The target was the ben and cat operon transcriptional regulator from Blautia, or possibly one domain of it.

Target sequence: MDLKQLQYFVACAQTGSFSDATKVLYSTQPSVSKVIKSLEDTLGMQLFERLPRGIRLTVQGQKVYHYACRITNEIDVLENMASRRLLTVKYKL

Starting antibody Fv, numbered sequentially along each chain: VH: EVQLLESGGGLVQPGGSLRLSCAASGFTFSRYSMAWVRQAPGKGLEWVSRIMTNKDVTHYADSVKGRFTISRDNSKNTLYLQMNSLRAEDTAVYYCAGERAVRFGGVYFPSHLGYPHWGQGTLVTVSS VL: DIQMTQSPSSLSASVGDRVTITCRASQSIVEFLAWYQQKPGKAPKLLIYKASNLHTGVPSRFSGSGSGTEFSLTISGLQPDDFATYYCQQHLGIPYTFGQGTKVEIK

All structures and effects here were computed, by comparing predicted interfaces, rather than measured.

Round 1 combined heavy-chain Arg103Lys and Phe109Leu, with no expected effect on affinity. Both sit in the CDR-H3 loop. Lys103 kept a backbone hydrogen bond to target Asp76 but lost arginine's salt bridge to Glu79. Phe109 had covered target Gln7, Val10, Ala11, Gln14 and Val24, while leucine held just Val10 and Ala11, perhaps the part that mattered. The starting design remained the reference.

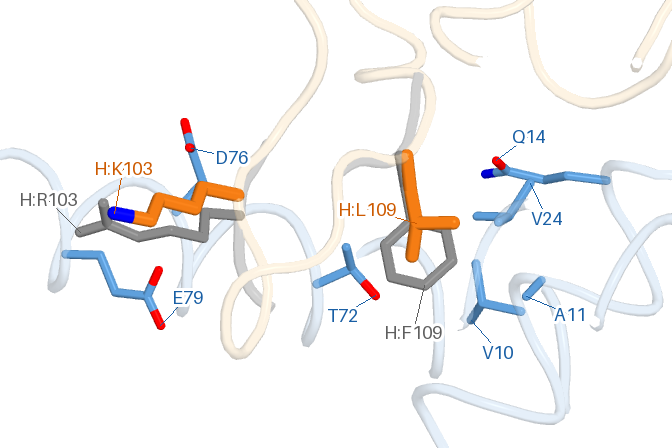
Heavy-chain Phe109Leu and Arg103Lys near target Val10, Ala11, Asp76 and Glu79, with old side chains gray, new ones orange and target residues blue. Here and below, any dashes link polar atoms that lie close in one sampled model; the text goes by what most predictions agree on, which may be fewer bonds.

Round 2, heavy-chain Arg31Gln with light-chain Tyr49Trp, was probably neutral too. Heavy-chain position 31 made no lasting contact either way. The light-chain framework tyrosine had rested against target Tyr91, and the bulkier tryptophan let go, suggesting that this contact was dispensable. Neither substitution was kept.

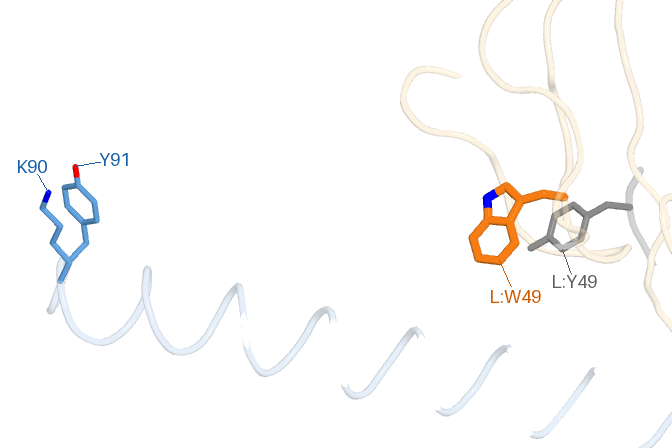
Light-chain Tyr49Trp near target Lys90 and Tyr91.

For round 3's heavy-chain Tyr32Ser, Arg50Lys and Phe109Pro, predicted affinity fell sharply. Position 32 stayed clear of the target, Lys50 lost arginine's hydrogen bond to the target Gln14 backbone, and Pro109 only grazed Gln14 and Thr72. Proline may have both uncovered the greasy patch and bent the loop, though the three effects could not be separated. All were discarded.

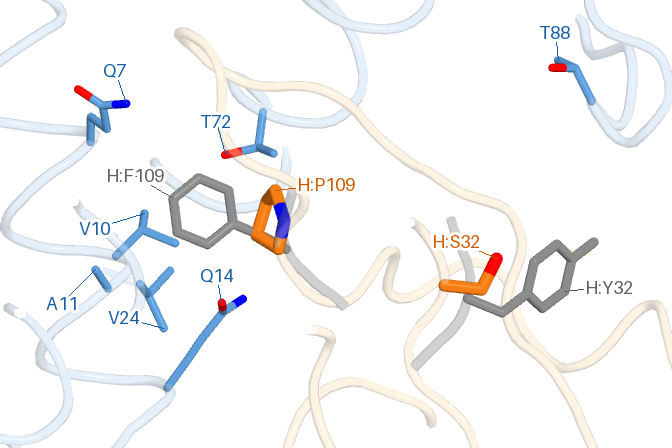
Heavy-chain Phe109Pro and Tyr32Ser, with target Val10, Ala11, Gln14, Thr72 and Thr88.

In round 4, heavy-chain Tyr108Met and Phe109Asn produced looser predicted binding than the reference and were dropped. Position 108 merely brushed target Val24 before and after. Asn109 lay against target Gln14 alone, and its polar amide was plausibly a poor partner for Val10 and Ala11.

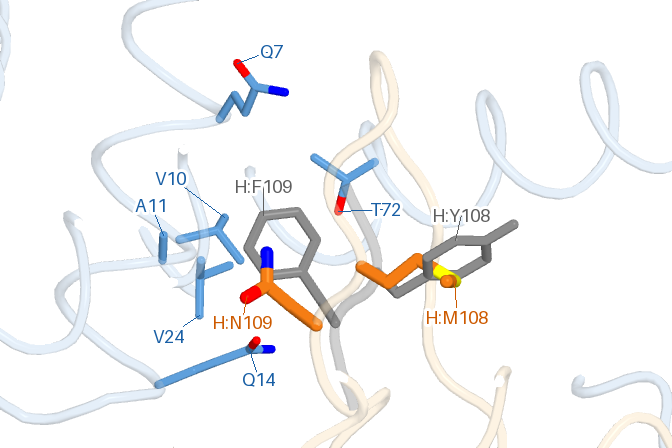
Heavy-chain Phe109Asn and Tyr108Met near target Val10, Ala11, Gln14 and Val24.

Round 5 tried heavy-chain His59Leu, Phe104Thr and Tyr108Asn, and the expected effect was detrimental. Leu59, in CDR-H2, could not replace histidine's hydrogen bond to the target Thr15 backbone. Phe104 had nestled among target Leu3, Leu6, Gln7, Thr72 and Ile75. The smaller threonine packed against only Leu3 and Ile75, although it added a hydrogen bond to the Thr72 backbone. Asn108 remained peripheral. With no single cause evident, the set was rejected.

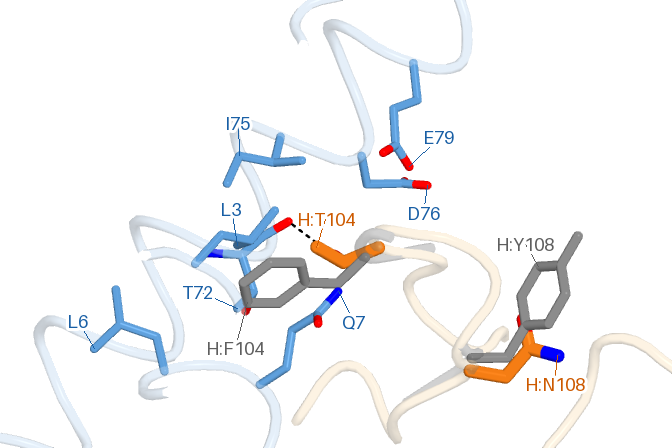
Heavy-chain Phe104Thr and Tyr108Asn, with target Leu3, Leu6, Gln7, Thr72 and Ile75.

Round 6, heavy-chain Phe104Asp and Phe109Ile with light-chain Glu31Asp, was a neutral change by prediction. The antibody shifted on the target. Asp104 lost its hold, Ile109 moved to target Asp76, and light-chain Asp31 traded a salt bridge with target Arg70 for a hydrogen bond to His66. New contacts from heavy-chain Tyr108 to target Ala11 and Gln14 may have compensated, so this said little about the original pose. The reference stood.

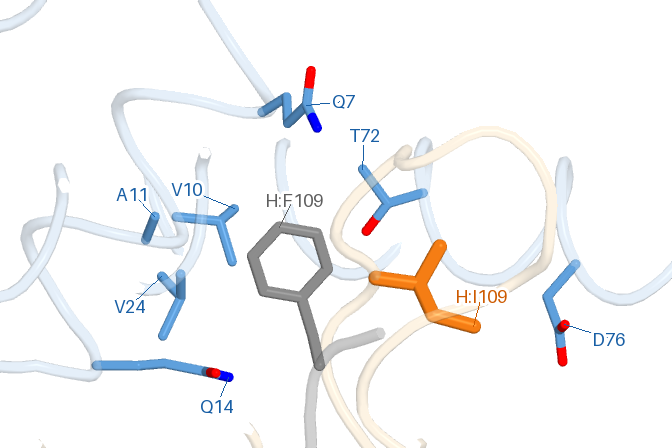
Heavy-chain Phe109Ile, with target Val10, Ala11, Gln14 and Asp76.

With heavy-chain Phe109Leu and Pro110Asp in round 7, predicted affinity rose. Leu109 again covered target Val10 and Ala11, while Asp110 kept proline's packing and backbone hydrogen bond with target Gln14. Light-chain Val30 and Phe32 gained contacts with target Gln62 and Tyr65, respectively, although the Arg70 salt bridge disappeared. Leucine had brought no gain in round 1's pairing, so replacing the rigid proline may have helped the antibody settle. This became the reference.

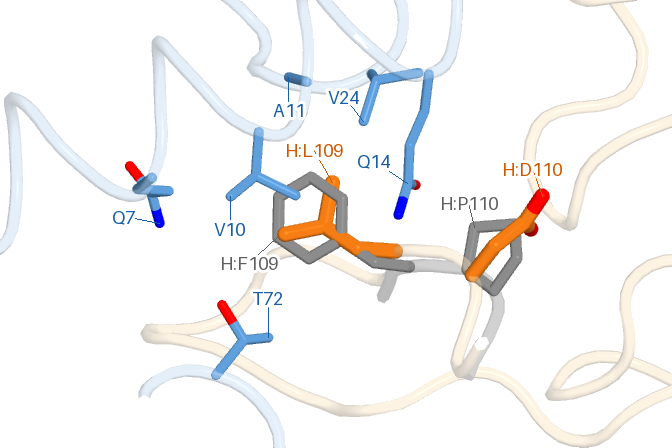
Heavy-chain Phe109Leu and Pro110Asp near target Val10, Ala11 and Gln14.

In round 8, heavy-chain Arg103Lys and His112Pro with light-chain Val30Ile gave tighter modelled binding. Lys103 again gave up the salt bridge to target Glu79, and Ile30 kept valine's contacts with target Gln62 and His66. His112 had hydrogen-bonded to target Gln14 and Tyr65, whereas proline packed against Tyr65 and Cys69. Its compact nonpolar ring may have suited that surface while steadying the loop. All three entered the reference.

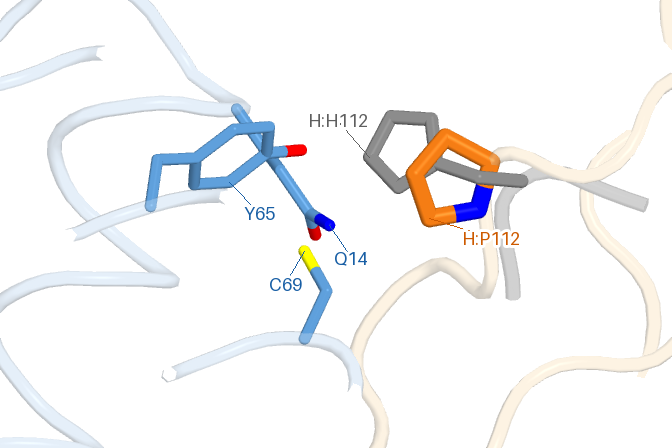
Heavy-chain His112Pro near target Gln14, Tyr65 and Cys69.

Round 9 paired heavy-chain Tyr108Phe with light-chain Phe32Leu, to the detriment of predicted affinity. Position 108 still only skimmed target Val24. In CDR-L1, Phe32 had spanned target Tyr65, His66 and Cys69, but leucine reached Tyr65 alone. A broad, flat ring probably covered this helix face better. Neither substitution was retained.

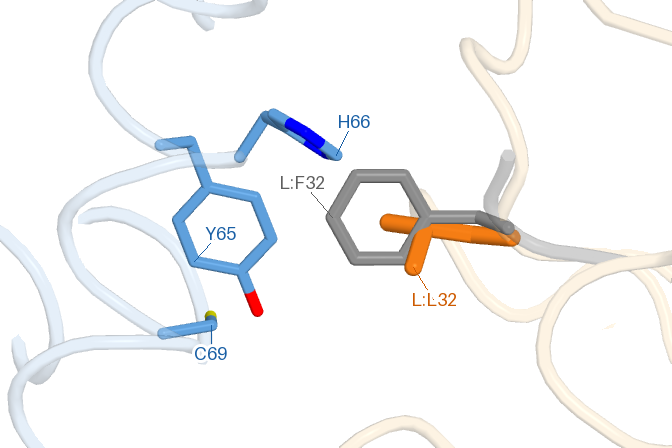
Light-chain Phe32Leu near target Tyr65, His66 and Cys69.

Round 10, heavy-chain Gly105Leu and Leu113Tyr with light-chain Glu31Asp, probably made a better binder. Leu105 preserved glycine's backbone hydrogen bond to target Gln7 and added side-chain packing against Leu3 and Gln7. Tyr113, like the leucine before it, touched the target only lightly, around Asn73. The shorter Asp31 hydrogen-bonded to target His66, where glutamate had simply packed. Any of these could have contributed, and together they formed the new reference.

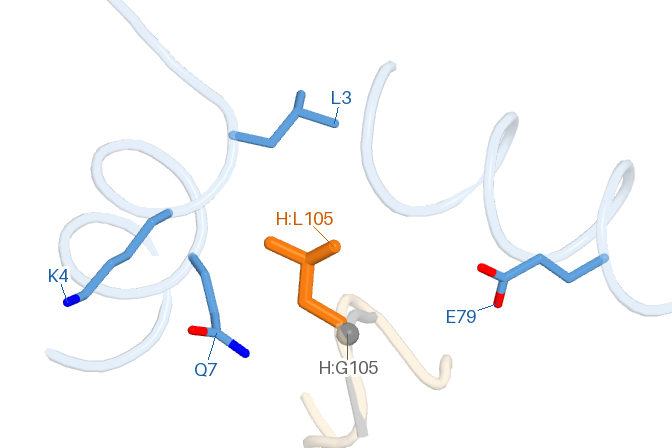
Heavy-chain Gly105Leu near target Leu3, Lys4 and Gln7.

For heavy-chain Lys103Arg, Asp110Pro and Pro112Gly in round 11, computed affinity fell. Arg103 recovered the salt bridge to target Glu79 and Pro110 packed against target Gln14, but Gly112 lost touch with target Tyr65 and Cys69. Removing the ring at 112, and loosening the backbone there, seemed the likeliest cost. The reference was unchanged.

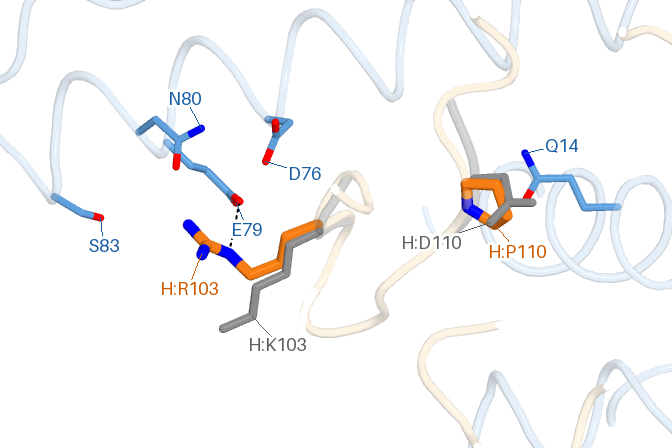
Heavy-chain Lys103Arg and Asp110Pro near target Gln14, Asp76 and Glu79.

Round 12's heavy-chain Lys103Arg, Phe104Val and Val107Gln yielded equivalent predicted binding and were not adopted. Arg103 kept only the backbone bond to target Asp76. Val104 held target Leu3, Gln7 and Thr72 but lost Leu6 and Ile75, and Gln107 moved from target Gln7, Val24 and Leu25 to Leu25 and Tyr26. Apparently a smaller hydrophobic residue could serve at 104, at least in this company.

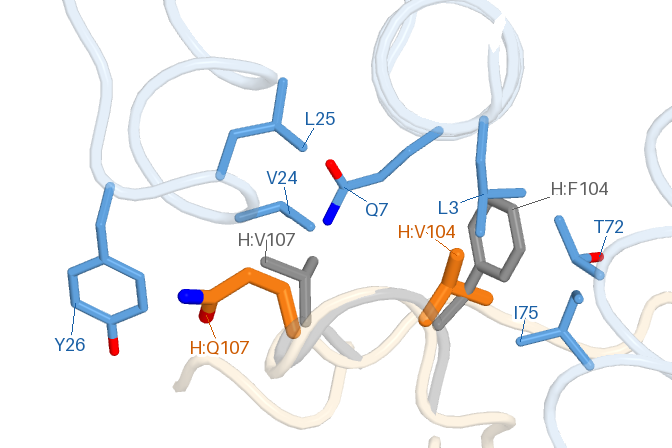
Heavy-chain Phe104Val and Val107Gln near target Leu3, Gln7, Leu25, Tyr26 and Thr72.

Round 13 combined heavy-chain Val107Gln and Leu109Asp with light-chain Gln27Tyr, and the expected effect was strongly detrimental. The pose shifted, and positions 107 and 109 both came away from the target. Tyr27 formed hydrogen bonds to target Gln62 and the Leu57 backbone, where glutamine had hardly made contact. Since Gln107 had been tolerated in round 12, the main suspect was a charged aspartate facing nonpolar target Val10 and Ala11. Nothing was carried forward.

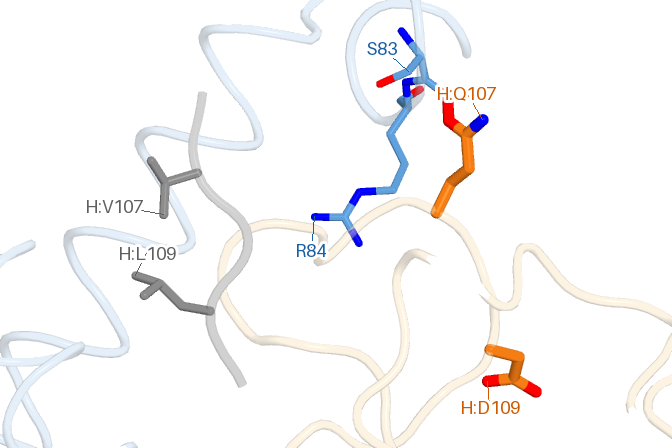
Heavy-chain Val107Gln and Leu109Asp, with the old binder laid onto the new pose and target Ser83 and Arg84 drawn.

Round 14, heavy-chain Arg50Gln and Leu105Asn, was probably a neutral change. Gln50 lost the hydrogen bond to the target Gln14 backbone. Asn105 lost target Leu3 but kept both packing and the backbone bond with Gln7, hinting that this position did not need to be hydrophobic. The reference stayed.

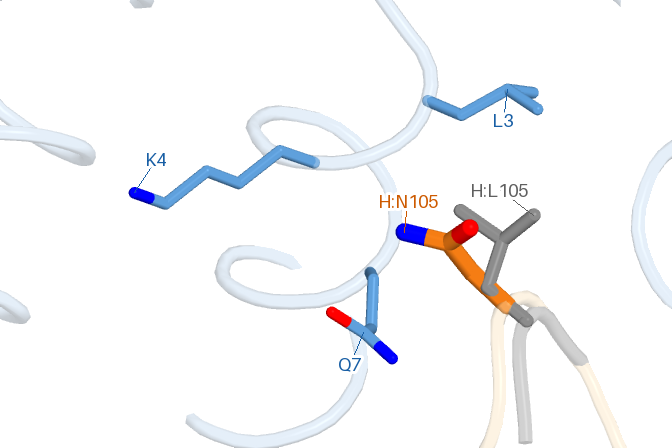
Heavy-chain Leu105Asn near target Leu3, Lys4 and Gln7.

With heavy-chain His59Thr, Val102Asn and Leu109Val in round 15, predicted affinity stayed level. Thr59 let go of target Thr15, Asn102 added target Thr72 to valine's contact with Asp76, and Val109 retained target Val10 but not Ala11. Even a small nonpolar side chain seemed adequate at 109. None was kept.

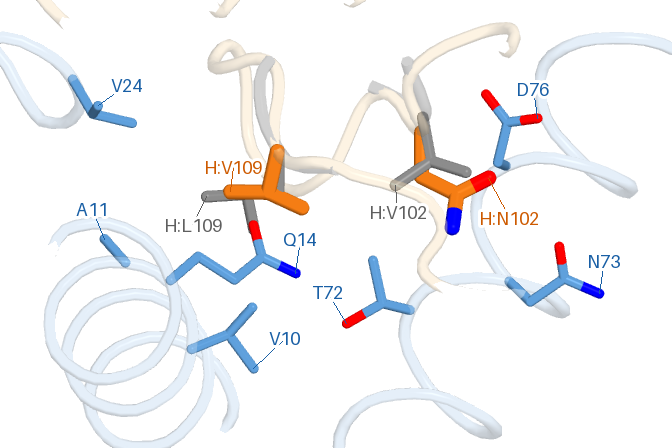
Heavy-chain Leu109Val and Val102Asn near target Val10, Ala11, Thr72 and Asp76.

In round 16, heavy-chain Phe104Leu and Asp110Pro gave modelled binding comparable to the reference and were set aside. Leu104 lost target Leu3 and Leu6 but held Gln7, Thr72 and Ile75. Pro110 kept the backbone bond to target Gln14 and added packing there. That tolerance argued against Asp110 being essential, and strengthened the suspicion that Gly112 caused round 11's decline.

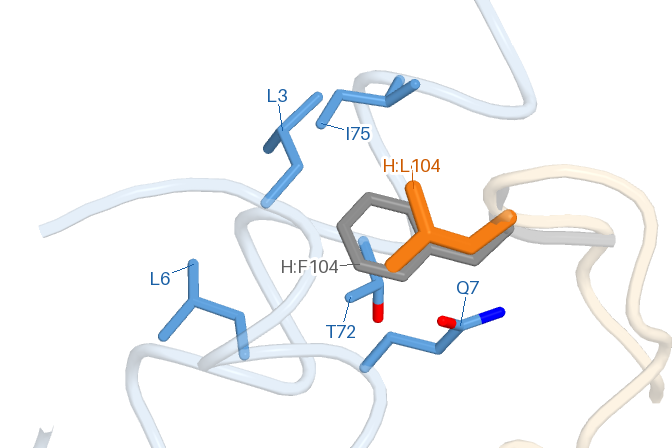
Heavy-chain Phe104Leu near target Leu3, Leu6, Gln7, Thr72 and Ile75.

The best design overall came from round 10. It carried heavy-chain Arg103Lys, Gly105Leu, Phe109Leu, Pro110Asp, His112Pro and Leu113Tyr, plus light-chain Val30Ile and Glu31Asp. It was predicted to bind far better than the start, with a confidently modelled interface.

Final sequences: VH: EVQLLESGGGLVQPGGSLRLSCAASGFTFSRYSMAWVRQAPGKGLEWVSRIMTNKDVTHYADSVKGRFTISRDNSKNTLYLQMNSLRAEDTAVYYCAGERAVKFLGVYLDSPYGYPHWGQGTLVTVSS VL: DIQMTQSPSSLSASVGDRVTITCRASQSIIDFLAWYQQKPGKAPKLLIYKASNLHTGVPSRFSGSGSGTEFSLTISGLQPDDFATYYCQQHLGIPYTFGQGTKVEIK

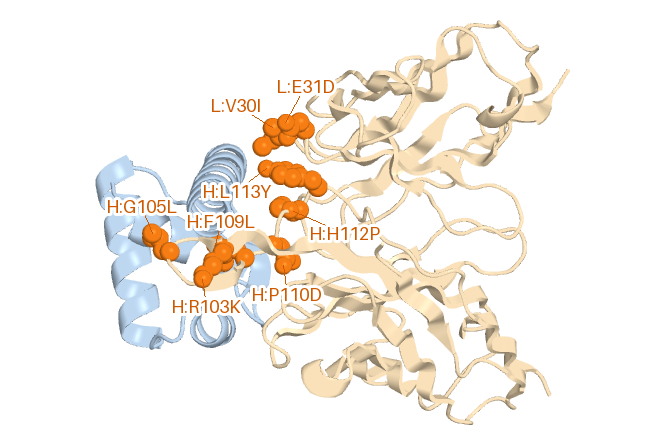
The whole final complex, with the target pale blue, the binder pale orange and side chains that differ from the start shown as orange spheres.

Because substitutions always came in groups, the lessons are inferences. The predictions favored a CDR-H3 that laid nonpolar side chains on the target's helices. Heavy-chain 109 did best with a hydrophobic residue over target Val10 and Ala11, with leucine sufficient, while proline, asparagine and aspartate all appeared in poorer designs. At heavy-chain 112, proline against target Tyr65 and Cys69 was favored over glycine. Heavy-chain 104 covered the target's Leu3, Leu6 and Ile75 patch most fully as phenylalanine, though leucine and valine were tolerated, and 105 could meet target Gln7 with leucine or asparagine. Backbone hydrogen bonds from this loop to target Gln7, Gln14 and Asp76 accompanied that packing.

On the light chain, the predictions favored an aromatic ring at 32 across target Tyr65, His66 and Cys69, flanked in the best design by Ile30 and Asp31. Salt bridges to target Glu79 and Arg70 appeared expendable. The changes to avoid were a polar or charged side chain or proline at heavy-chain 109, glycine at heavy-chain 112, and a smaller residue at light-chain 32. Heavy-chain Tyr108 also seemed best left alone, since every round replacing it fared worse, though its slight contact did not explain why.